# Mutating a minibinder against 2-phospho-L-lactate guanylyltransferase

The target was 2-phospho-L-lactate guanylyltransferase from Acidimicrobiia, possibly a single domain of it.

Target sequence: MQETPSAPGHAPSTTAVVVPLRSLRSGKLRLQSRLDEAARAALIADMANTVISAAHELPVFVVHDDEDVAPWAVERGAVPLRGTHPGLNRAVSEGVAHAGASGHTKAIVAHADLPHAQDLRPVADFDGITLVPDRLRDGTNVLCVPTDIAFPFSYGPGSFAVHLDLANETGCPVRVLEDPALAWDVDHPDDLITGQETRA

Starting binder: QKYKGMSAKEFKKVVKQRRKENPDMFFDQIREELVKELHEDLGPEGKKSTRVYPKIIARIALAIAQGGSVDDTLSEEDLAKYDKQLQ

Predicted starting complex, target first:
């Protein structure tokens, strides 16, 4: 007789990973010129799985608003959290607050669309706030914050500059981490061309 | 265009009024609506303003998260800094 059912988010760890993943079936509409609905859903799931796997032993909270995400996340060793209201900033804030309430003192917030992600753990190696921008230094692909400061996440176009300005105002030490694998996100058909970071 | 040419101080007042008008909304929701409005109003040609006004919103959000109010942040020196960025 044994029991066993520990969700990964219950394991003790200083750091947890928060992955917002609204839906497995919808999203990435800018890709519809190249991918049909089934192909887009498969890509969304594959990228999210890559990001979850990049957490390695760290507990993962997946914040969602689609009931189909919950069993998918559990199967991959993550803890699903149903968001209470629409909006990416709200979902991330709820995930980080939950991580703090669970005893984690740092949260790595990682977008689910990072197909080249291999290891998120170095993002937490700095005693302060770490920002990982996208390739254009316009958005923020990964952001690590202390769970006890209620960081007011501000995702959207130009979020890297907003998050950097804000991080500097918290009084925490701040690091910008340039990581080519984590900087690659997929939102536009041209992003599907892998291995192209040297063109131009 | 509603937001074109608006100073940092004027925009702070917009944020304060929007929060007052929506007491049942989380501030995160108010922030997202304002950012969407900025992009719809100013378009791609308003890229400078759509990158600076969100900093003002985020500073207000930090003050609120720390138990303060809209009036507890953005000194006149802060507002002048953002006005330079808006030019």
């Amino acid at each position: 007789m044994q029991e066993t059912p520990s969700a990964p988010g219950h394991a003790p760890s200083t750091t947890a990973v928060v992955v917002p993943l609204r839906s497995l079936r919808s999203g990435k509409l800018r890709l519809q010129s190249r991918l049909d609905e089934a192909a887009r859903a498969a890509l969304i799931a594959d990228m999210a799985n890559t990001v979850i796997s990049a957490a390695h032993e760290l507990p993962v909270f997946v914040v969602h608003d689609d009931e189909d995400v919950a069993p998918w996340a559990v199967e991959r060793g993550a803890v699903p959290l149903r968001g209470t209201h629409p909006g990416l900033n709200r979902a991330v804030s709820e995930g980080v607050a939950h991580a703090g309430a669970s005893g984690h003192t740092k949260a790595i917030v990682a977008h689910a669309d990072l197909p080249h992600a291999q290891d998120l753990r170095p993002v937490a190696d700095f005693d302060g706030i770490t920002l990982v921008p996208d390739r254009l230094r316009d958005g923020t692909n990964v952001l690590c914050v202390p769970t006890d400061i209620a960081f007011p996440f501000s995702y959207g176009p130009g979020s890297f500059a907003v998050h950097l300005d804000l991080a500097n105002e918290t009084g925490c030490p701040v690091r910008v981490l340039e990581d080519p694998a984590l900087a690659w996100d997929v939102d536009h058909p041209d992003d599907l061309i892998t291995g192209q970071e040297t063109r131009a | 265009q509603k937001y074109k040419g608006m100073s940092a101080k004027e925009f702070k007042k917009v944020v304060k009024q929007r929060r007052k008008e929506n007491p049942d909304m989380f501030f995160d929701q108010i922030r997202e609506e304002l950012v969407k409005e900025l992009h719809e109003d100013l378009g791609p040609e308003g890229k400078k303003s759509t990158r600076v006004y969100p900093k003002i919103i985020a500073r207000i959000a930090l003050a609120i998260a720390q138990g303060g109010s809209v009036d507890d942040t953005l000194s006149e020196e802060d507002l002048a800094k953002y006005d330079k960025q808006l030019q």

Nothing was measured in a lab: every structure and outcome here came from computer prediction.

## Round 1

The first mutation changed binder leucine 74 to phenylalanine, at a loop position with no steady target contact. Predicted affinity rose, making this the running best. Phe74 made no steady contact either, so the effect was probably indirect. Elsewhere, binder Asp28 gained a hydrogen bond to target Ser93.

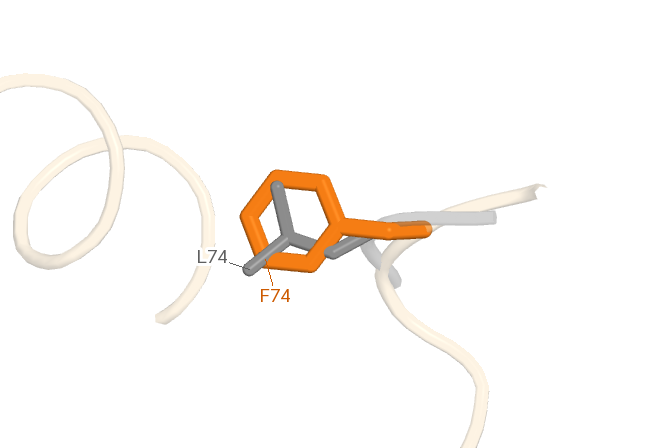
Leucine 74 to phenylalanine, with the old side chain gray and the new one orange; target residues, blue in close-ups, are too distant to appear. Dashes in these pictures mark polar contacts in a single prediction; the text follows the consensus of the predictions, so the two can differ.

## Round 2

Three binder mutations came together: phenylalanine 26 to glycine, glutamate 32 to proline and alanine 58 to arginine. Loop residue Phe26 had rested against target His85 and Arg90. Glu32, in helix 2, had hydrogen-bonded to target Leu88 and Asn89, while Ala58, in helix 3, had touched target Leu166.

Predicted affinity fell steeply, and no reliable binding mode emerged. Losing a ring, putting proline in a helix and crowding a small site could each have contributed.

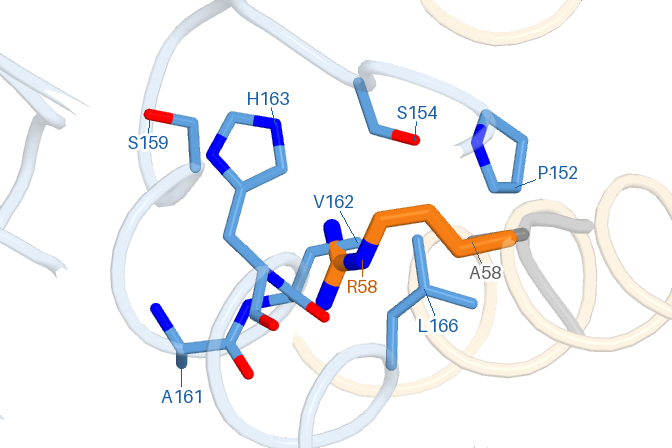
Alanine 58 to arginine, overlaid on the earlier pose near target Pro152, Val162 and Leu166.

## Round 3

In helix 2, binder arginine 31 to tryptophan replaced a residue that touched target Pro152 and hydrogen-bonded to Ser154 and the Phe153 backbone. The result was a large fall in predicted affinity, with the binder's placement uncertain. A rigid ring probably could not reproduce those polar contacts.

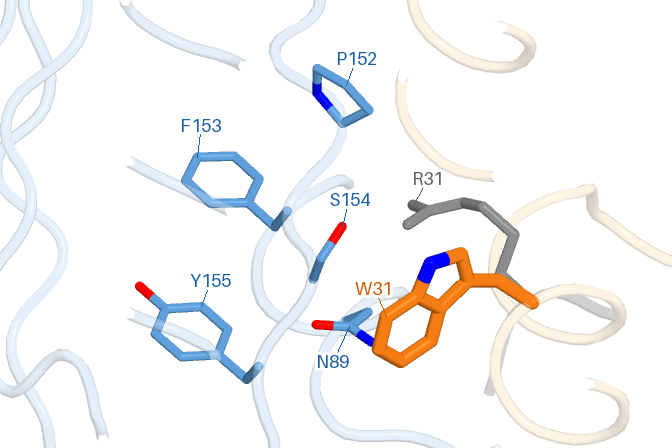
Arginine 31 to tryptophan, beside target Pro152, Phe153 and Ser154.

## Round 4

Binder phenylalanine 26 to tyrosine added a hydroxyl to the ring lying against target His85 and Arg90. Predicted affinity fell sharply, leaving no dependable pose. The site may have little room beyond phenylalanine, though the contacts did not establish that.

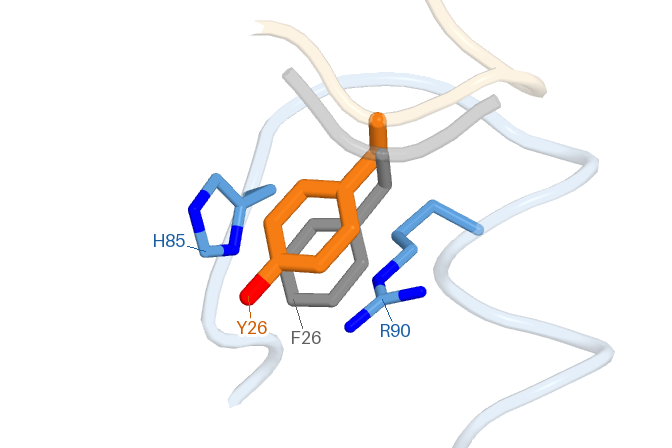
Phenylalanine 26 to tyrosine, with target His85 and Arg90.

## Round 5

Next came binder aspartate 28 to glutamine, in helix 2. Asp28 had formed a salt bridge with target Arg90 and a hydrogen bond with Ser93. Predicted affinity fell a long way, and the complex could not be modelled confidently. A longer, neutral side chain likely suited this positively charged spot poorly.

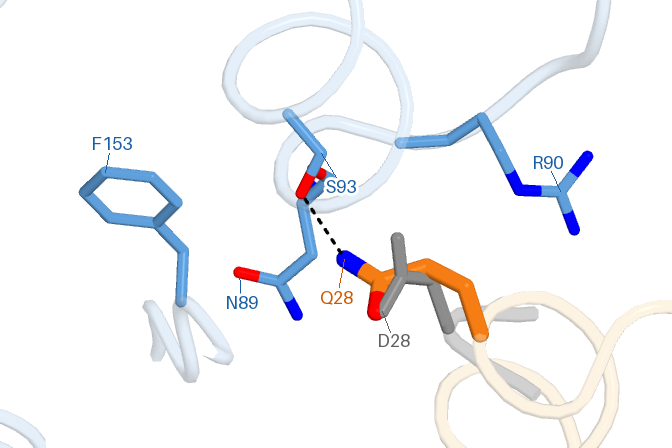
Aspartate 28 to glutamine, near target Arg90 and Ser93.

## Round 6

Binder helix 2 received aspartate 28 to glutamate, glutamine 29 to methionine and glutamate 32 to serine. The original residues had contacted target Arg90 and Ser93, His85, and Gly87 through Asn89, respectively.

Predicted affinity fell heavily, with no trustworthy pose. Glu28 kept the charge but added length, and Ser32 was probably too short to reach the target backbone. No single mutation could be blamed.

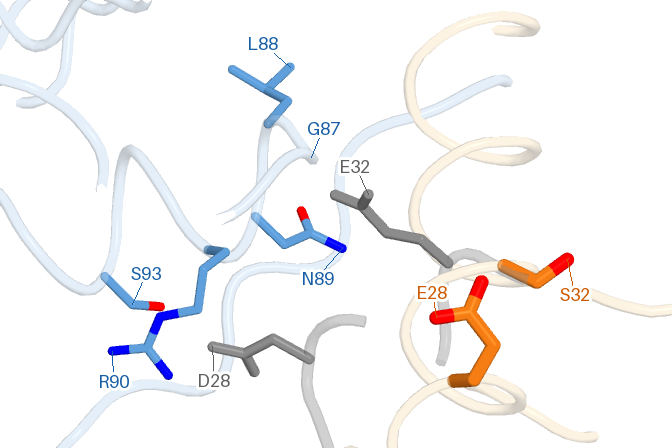
Aspartate 28 to glutamate and glutamate 32 to serine, overlaid on the earlier pose by target Leu88, Asn89 and Arg90.

## Round 7

Binder arginine 59 to serine altered a helix 3 residue that had been salt-bridged to target Glu169. A large fall in predicted affinity followed. Ser59 still hydrogen-bonded to Glu169, but binder Tyr82 lost its bond to target Asp165. This acidic target helix apparently preferred a positive partner here.

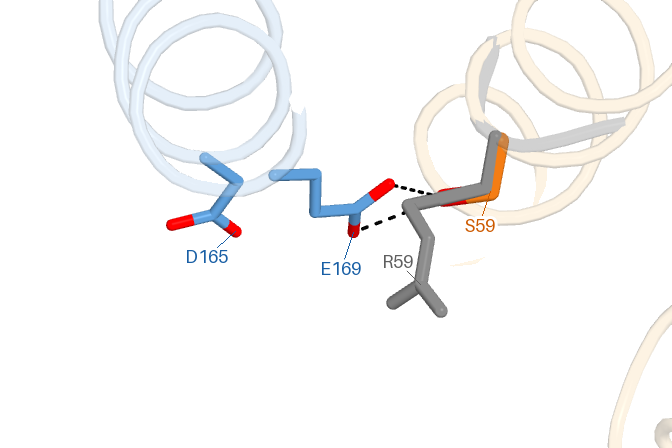
Arginine 59 to serine, facing target Asp165 and Glu169.

## Round 8

Binder leucine 62 to lysine swapped a helix 3 residue nestled against target Pro152, Leu166, Glu169 and Thr170. Predicted affinity rose, and Lys62 joined Phe74 in the running best.

The lysine hydrogen-bonded to the backbone of target Ile149 and Ala150, and the pose shifted. Binder His39 gained a bond to the backbone of target Pro157, while binder Asp28 lost its salt bridge and hydrogen bond. The benefit may have come from the repositioning as much as from the lysine's own bonds.

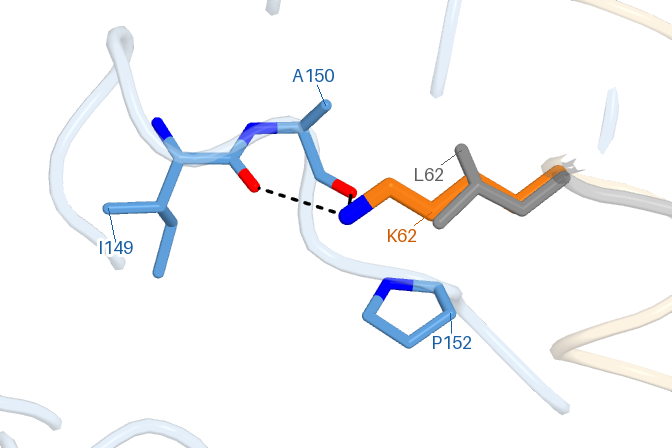
Leucine 62 to lysine, with the old binder laid onto the new pose near target Ile149, Ala150 and Pro152.

## Round 9

This round combined binder phenylalanine 26 to tryptophan, glutamine 29 to valine and glutamine 66 to lysine. Phe26 had touched target His85 and Pro86, Gln29 had touched Pro86, and Gln66, in helix 3, had only grazed Ala150.

Predicted affinity fell drastically, and no convincing pose remained. The bigger ring or the helix-unfriendly valine may have disturbed the fit, but their effects were not separated.

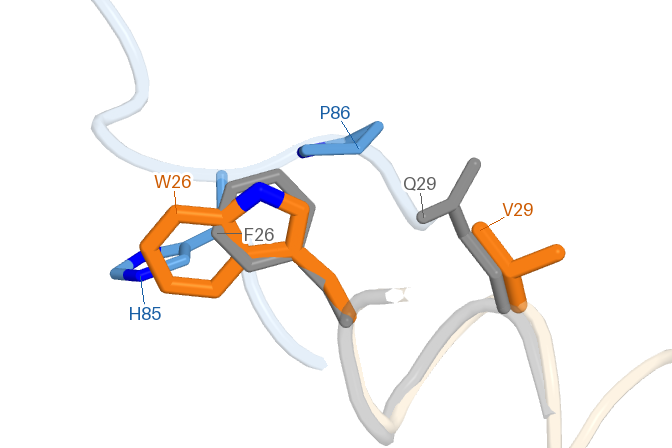
Phenylalanine 26 to tryptophan and glutamine 29 to valine, overlaid on the earlier pose beside target His85 and Pro86.

## Round 10

Binder arginine 31 to tryptophan was tried in the shifted pose, where Arg31 touched target Asn89 and hydrogen-bonded to the Phe153 backbone. Predicted affinity fell far below the running best. Trp31 lay against target Asn89 and Ser154 without that bond, and binder Lys62 lost its bond to target Ile149. Packing seemed a poor substitute for hydrogen bonding here.

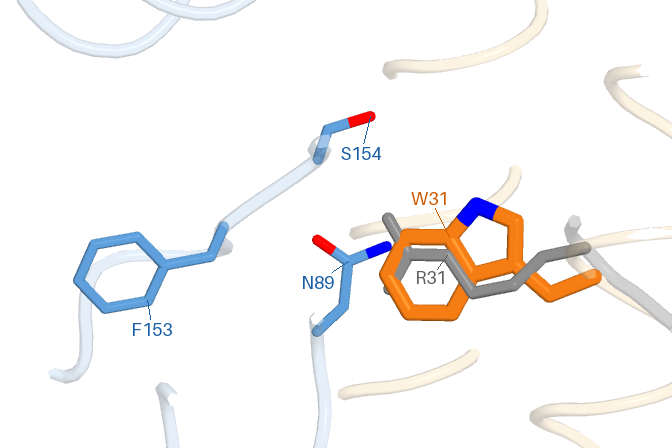
Arginine 31 to tryptophan, among target Asn89, Phe153 and Ser154.

## Round 11

Binder glutamine 29 to methionine was tested alone, at the contact with target Pro86. Predicted affinity fell sharply, and the pose became uncertain. Methionine is similar in size, so losing the polar amide may have mattered.

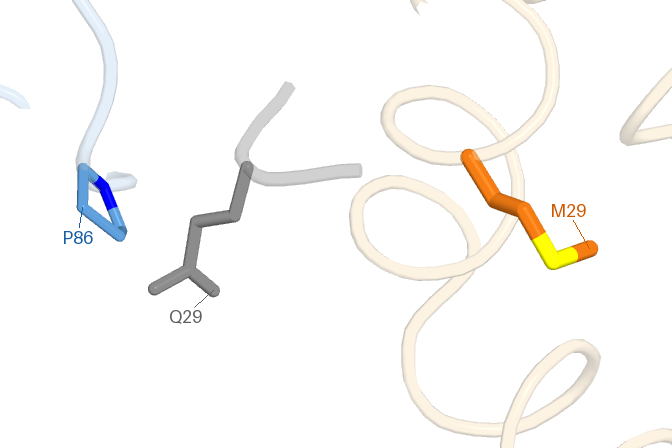
Glutamine 29 to methionine, overlaid on the earlier pose next to target Pro86.

## Round 12

Binder glutamine 29 to isoleucine put a branched side chain at the same Pro86 contact. The fall in predicted affinity was large, again without a reliable pose. Greasier residues seemed unhelpful here, although the contacts did not show why.

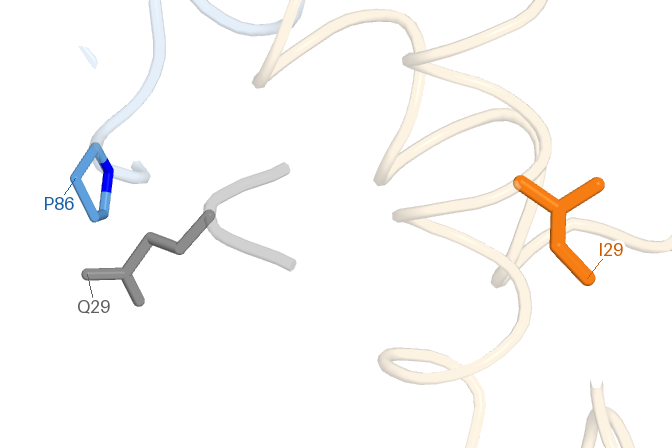
Glutamine 29 to isoleucine, overlaid on the earlier pose next to target Pro86.

## Round 13

The binder mutations were valine 35 to lysine, arginine 51 to histidine and lysine 55 to glycine. Val35, in helix 2, had brushed target Pro157. In helix 3, Arg51 and Lys55 had both formed salt bridges with target Asp165, and Lys55 another with Glu169.

Predicted affinity fell steeply. His51 hydrogen-bonded to Asp165, but Lys35 and Gly55 scarcely reached the target, and binder His39 let go of target Pro157. Lost charge pairing and lost packing probably combined.

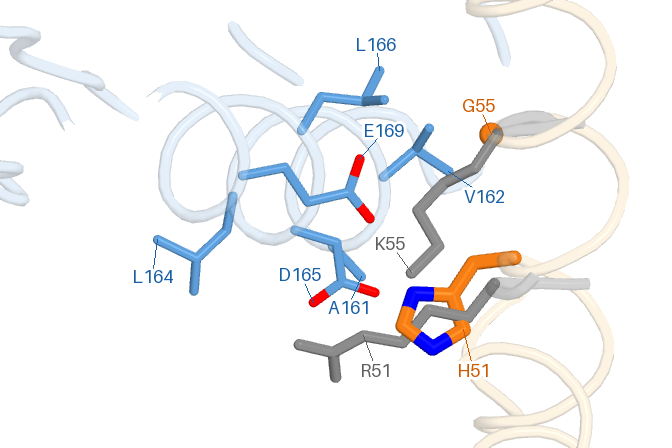
Arginine 51 to histidine and lysine 55 to glycine, opposite target Val162, Asp165, Leu166 and Glu169.

## Round 14

Binder arginine 31 to glutamine came with lysine 55 to leucine and lysine 62 to valine. Arg31 had bonded to the backbone of target Phe153, Lys55 to Asp165 and Glu169, and Lys62 to the Ile149 and Ala150 backbone.

Predicted affinity rose, and all three entered the running best. Gln31 kept the backbone bond, Leu55 packed along target Asp165, Leu166 and Glu169, and Val62 met Pro152. Binder Lys81 and Tyr82 picked up polar contacts with Glu169. Nonpolar packing with the acids still paired may explain the gain, but no mutation could be credited alone.

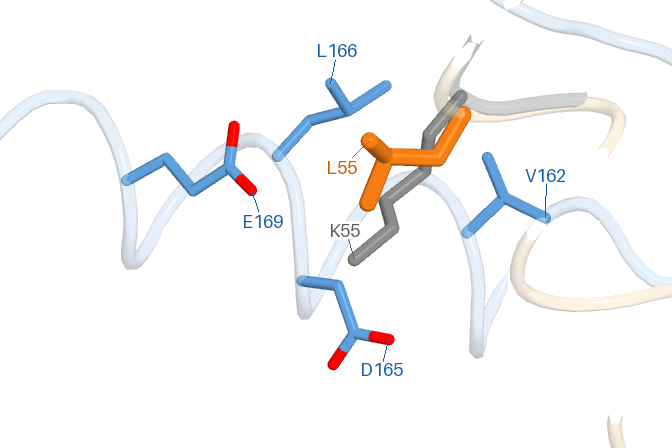
Lysine 55 to leucine, against target Asp165, Leu166 and Glu169.

## Round 15

In helix 4, binder glutamine 85 to arginine changed a residue with no lasting target contact. Predicted affinity held about level, so the mutation was not kept. Arg85 formed a salt bridge with target Asp165 while binder Lys81 lost its own with Glu169, probably an even trade.

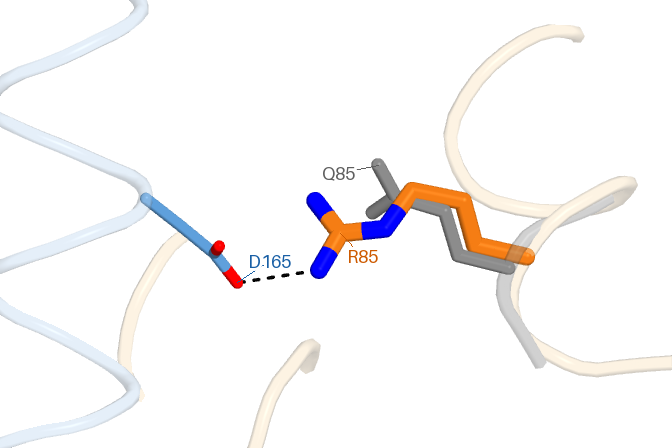
Glutamine 85 to arginine, with target Asp165.

## Round 16

Binder glutamine 29 to aspartate put a short acid at the contact with target Pro86. Predicted affinity fell greatly. Asp29 only skimmed target Gly87, binder Phe26 left Pro86, and binder Gln31 traded its bond to target Phe153 for one to Ser154. Shortening the side chain likely unsettled its neighbors.

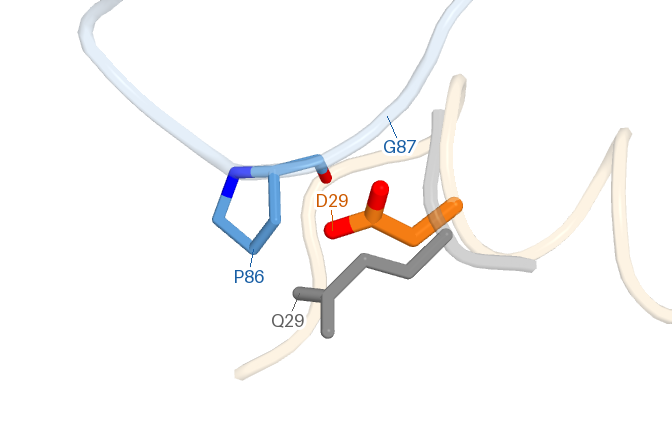
Glutamine 29 to aspartate, near target Pro86 and Gly87.

## Round 17

This round joined binder glutamine 29 to aspartate, glutamine 31 to tryptophan and proline 54 to arginine. The old residues had contacted target Pro86, the Phe153 backbone and, from helix 3, Val162, respectively.

Predicted affinity fell, though less than with Asp29 alone. Asp29 hydrogen-bonded to target His85, Trp31 touched Asn89 and Ser154, and Arg54 bonded to the Pro157 backbone. These contacts apparently did not offset the backbone bonds lost at binder positions 31, 32 and 39.

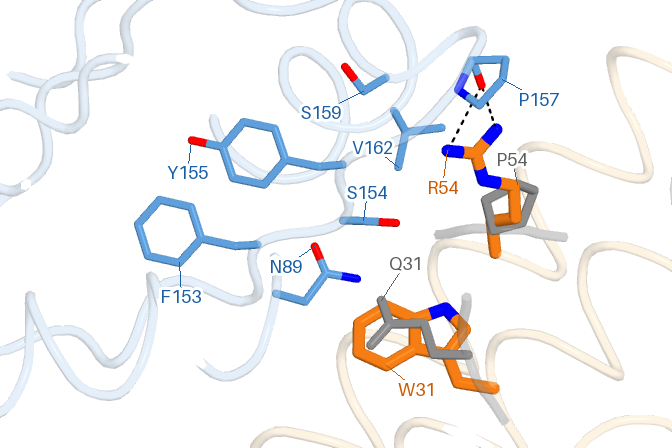
Proline 54 to arginine and glutamine 31 to tryptophan, near target Phe153, Ser154, Pro157 and Val162.

## What the predictions favor

The best design came from round 14, carrying Gln31, Leu55, Val62 and Phe74. Its modelled interface was confident, and its predicted affinity was far above the start.

Final binder: QKYKGMSAKEFKKVVKQRRKENPDMFFDQIQEELVKELHEDLGPEGKKSTRVYPLIIARIAVAIAQGGSVDDTFSEEDLAKYDKQLQ

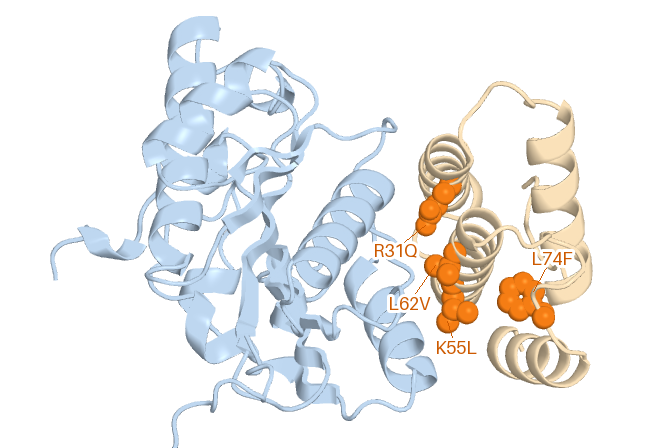
The final complex, with the target pale blue, the binder pale orange and side chains differing from the start as orange spheres.

Along the target loop from His85 to Arg90, the predictions favor keeping binder Phe26, Asp28, Gln29 and Glu32. They also favor hydrogen bonds to exposed target backbone: glutamine or arginine at binder position 31 for Phe153, and His39 for Pro157.

Target Asp165 and Glu169 appear to want positive partners, supplied by binder Arg51, Arg59 and Lys81, with Tyr82 adding a hydrogen bond. Nearby, the best design packed Pro54, Leu55, Ala58 and Val62 over target Val162, Leu166 and Pro152, although Leu55 and Val62 were never tested singly.

The predictions argue against tryptophan at binder position 31, tyrosine at 26, glutamine at 28, serine at 59, and hydrophobic or short acidic residues at 29.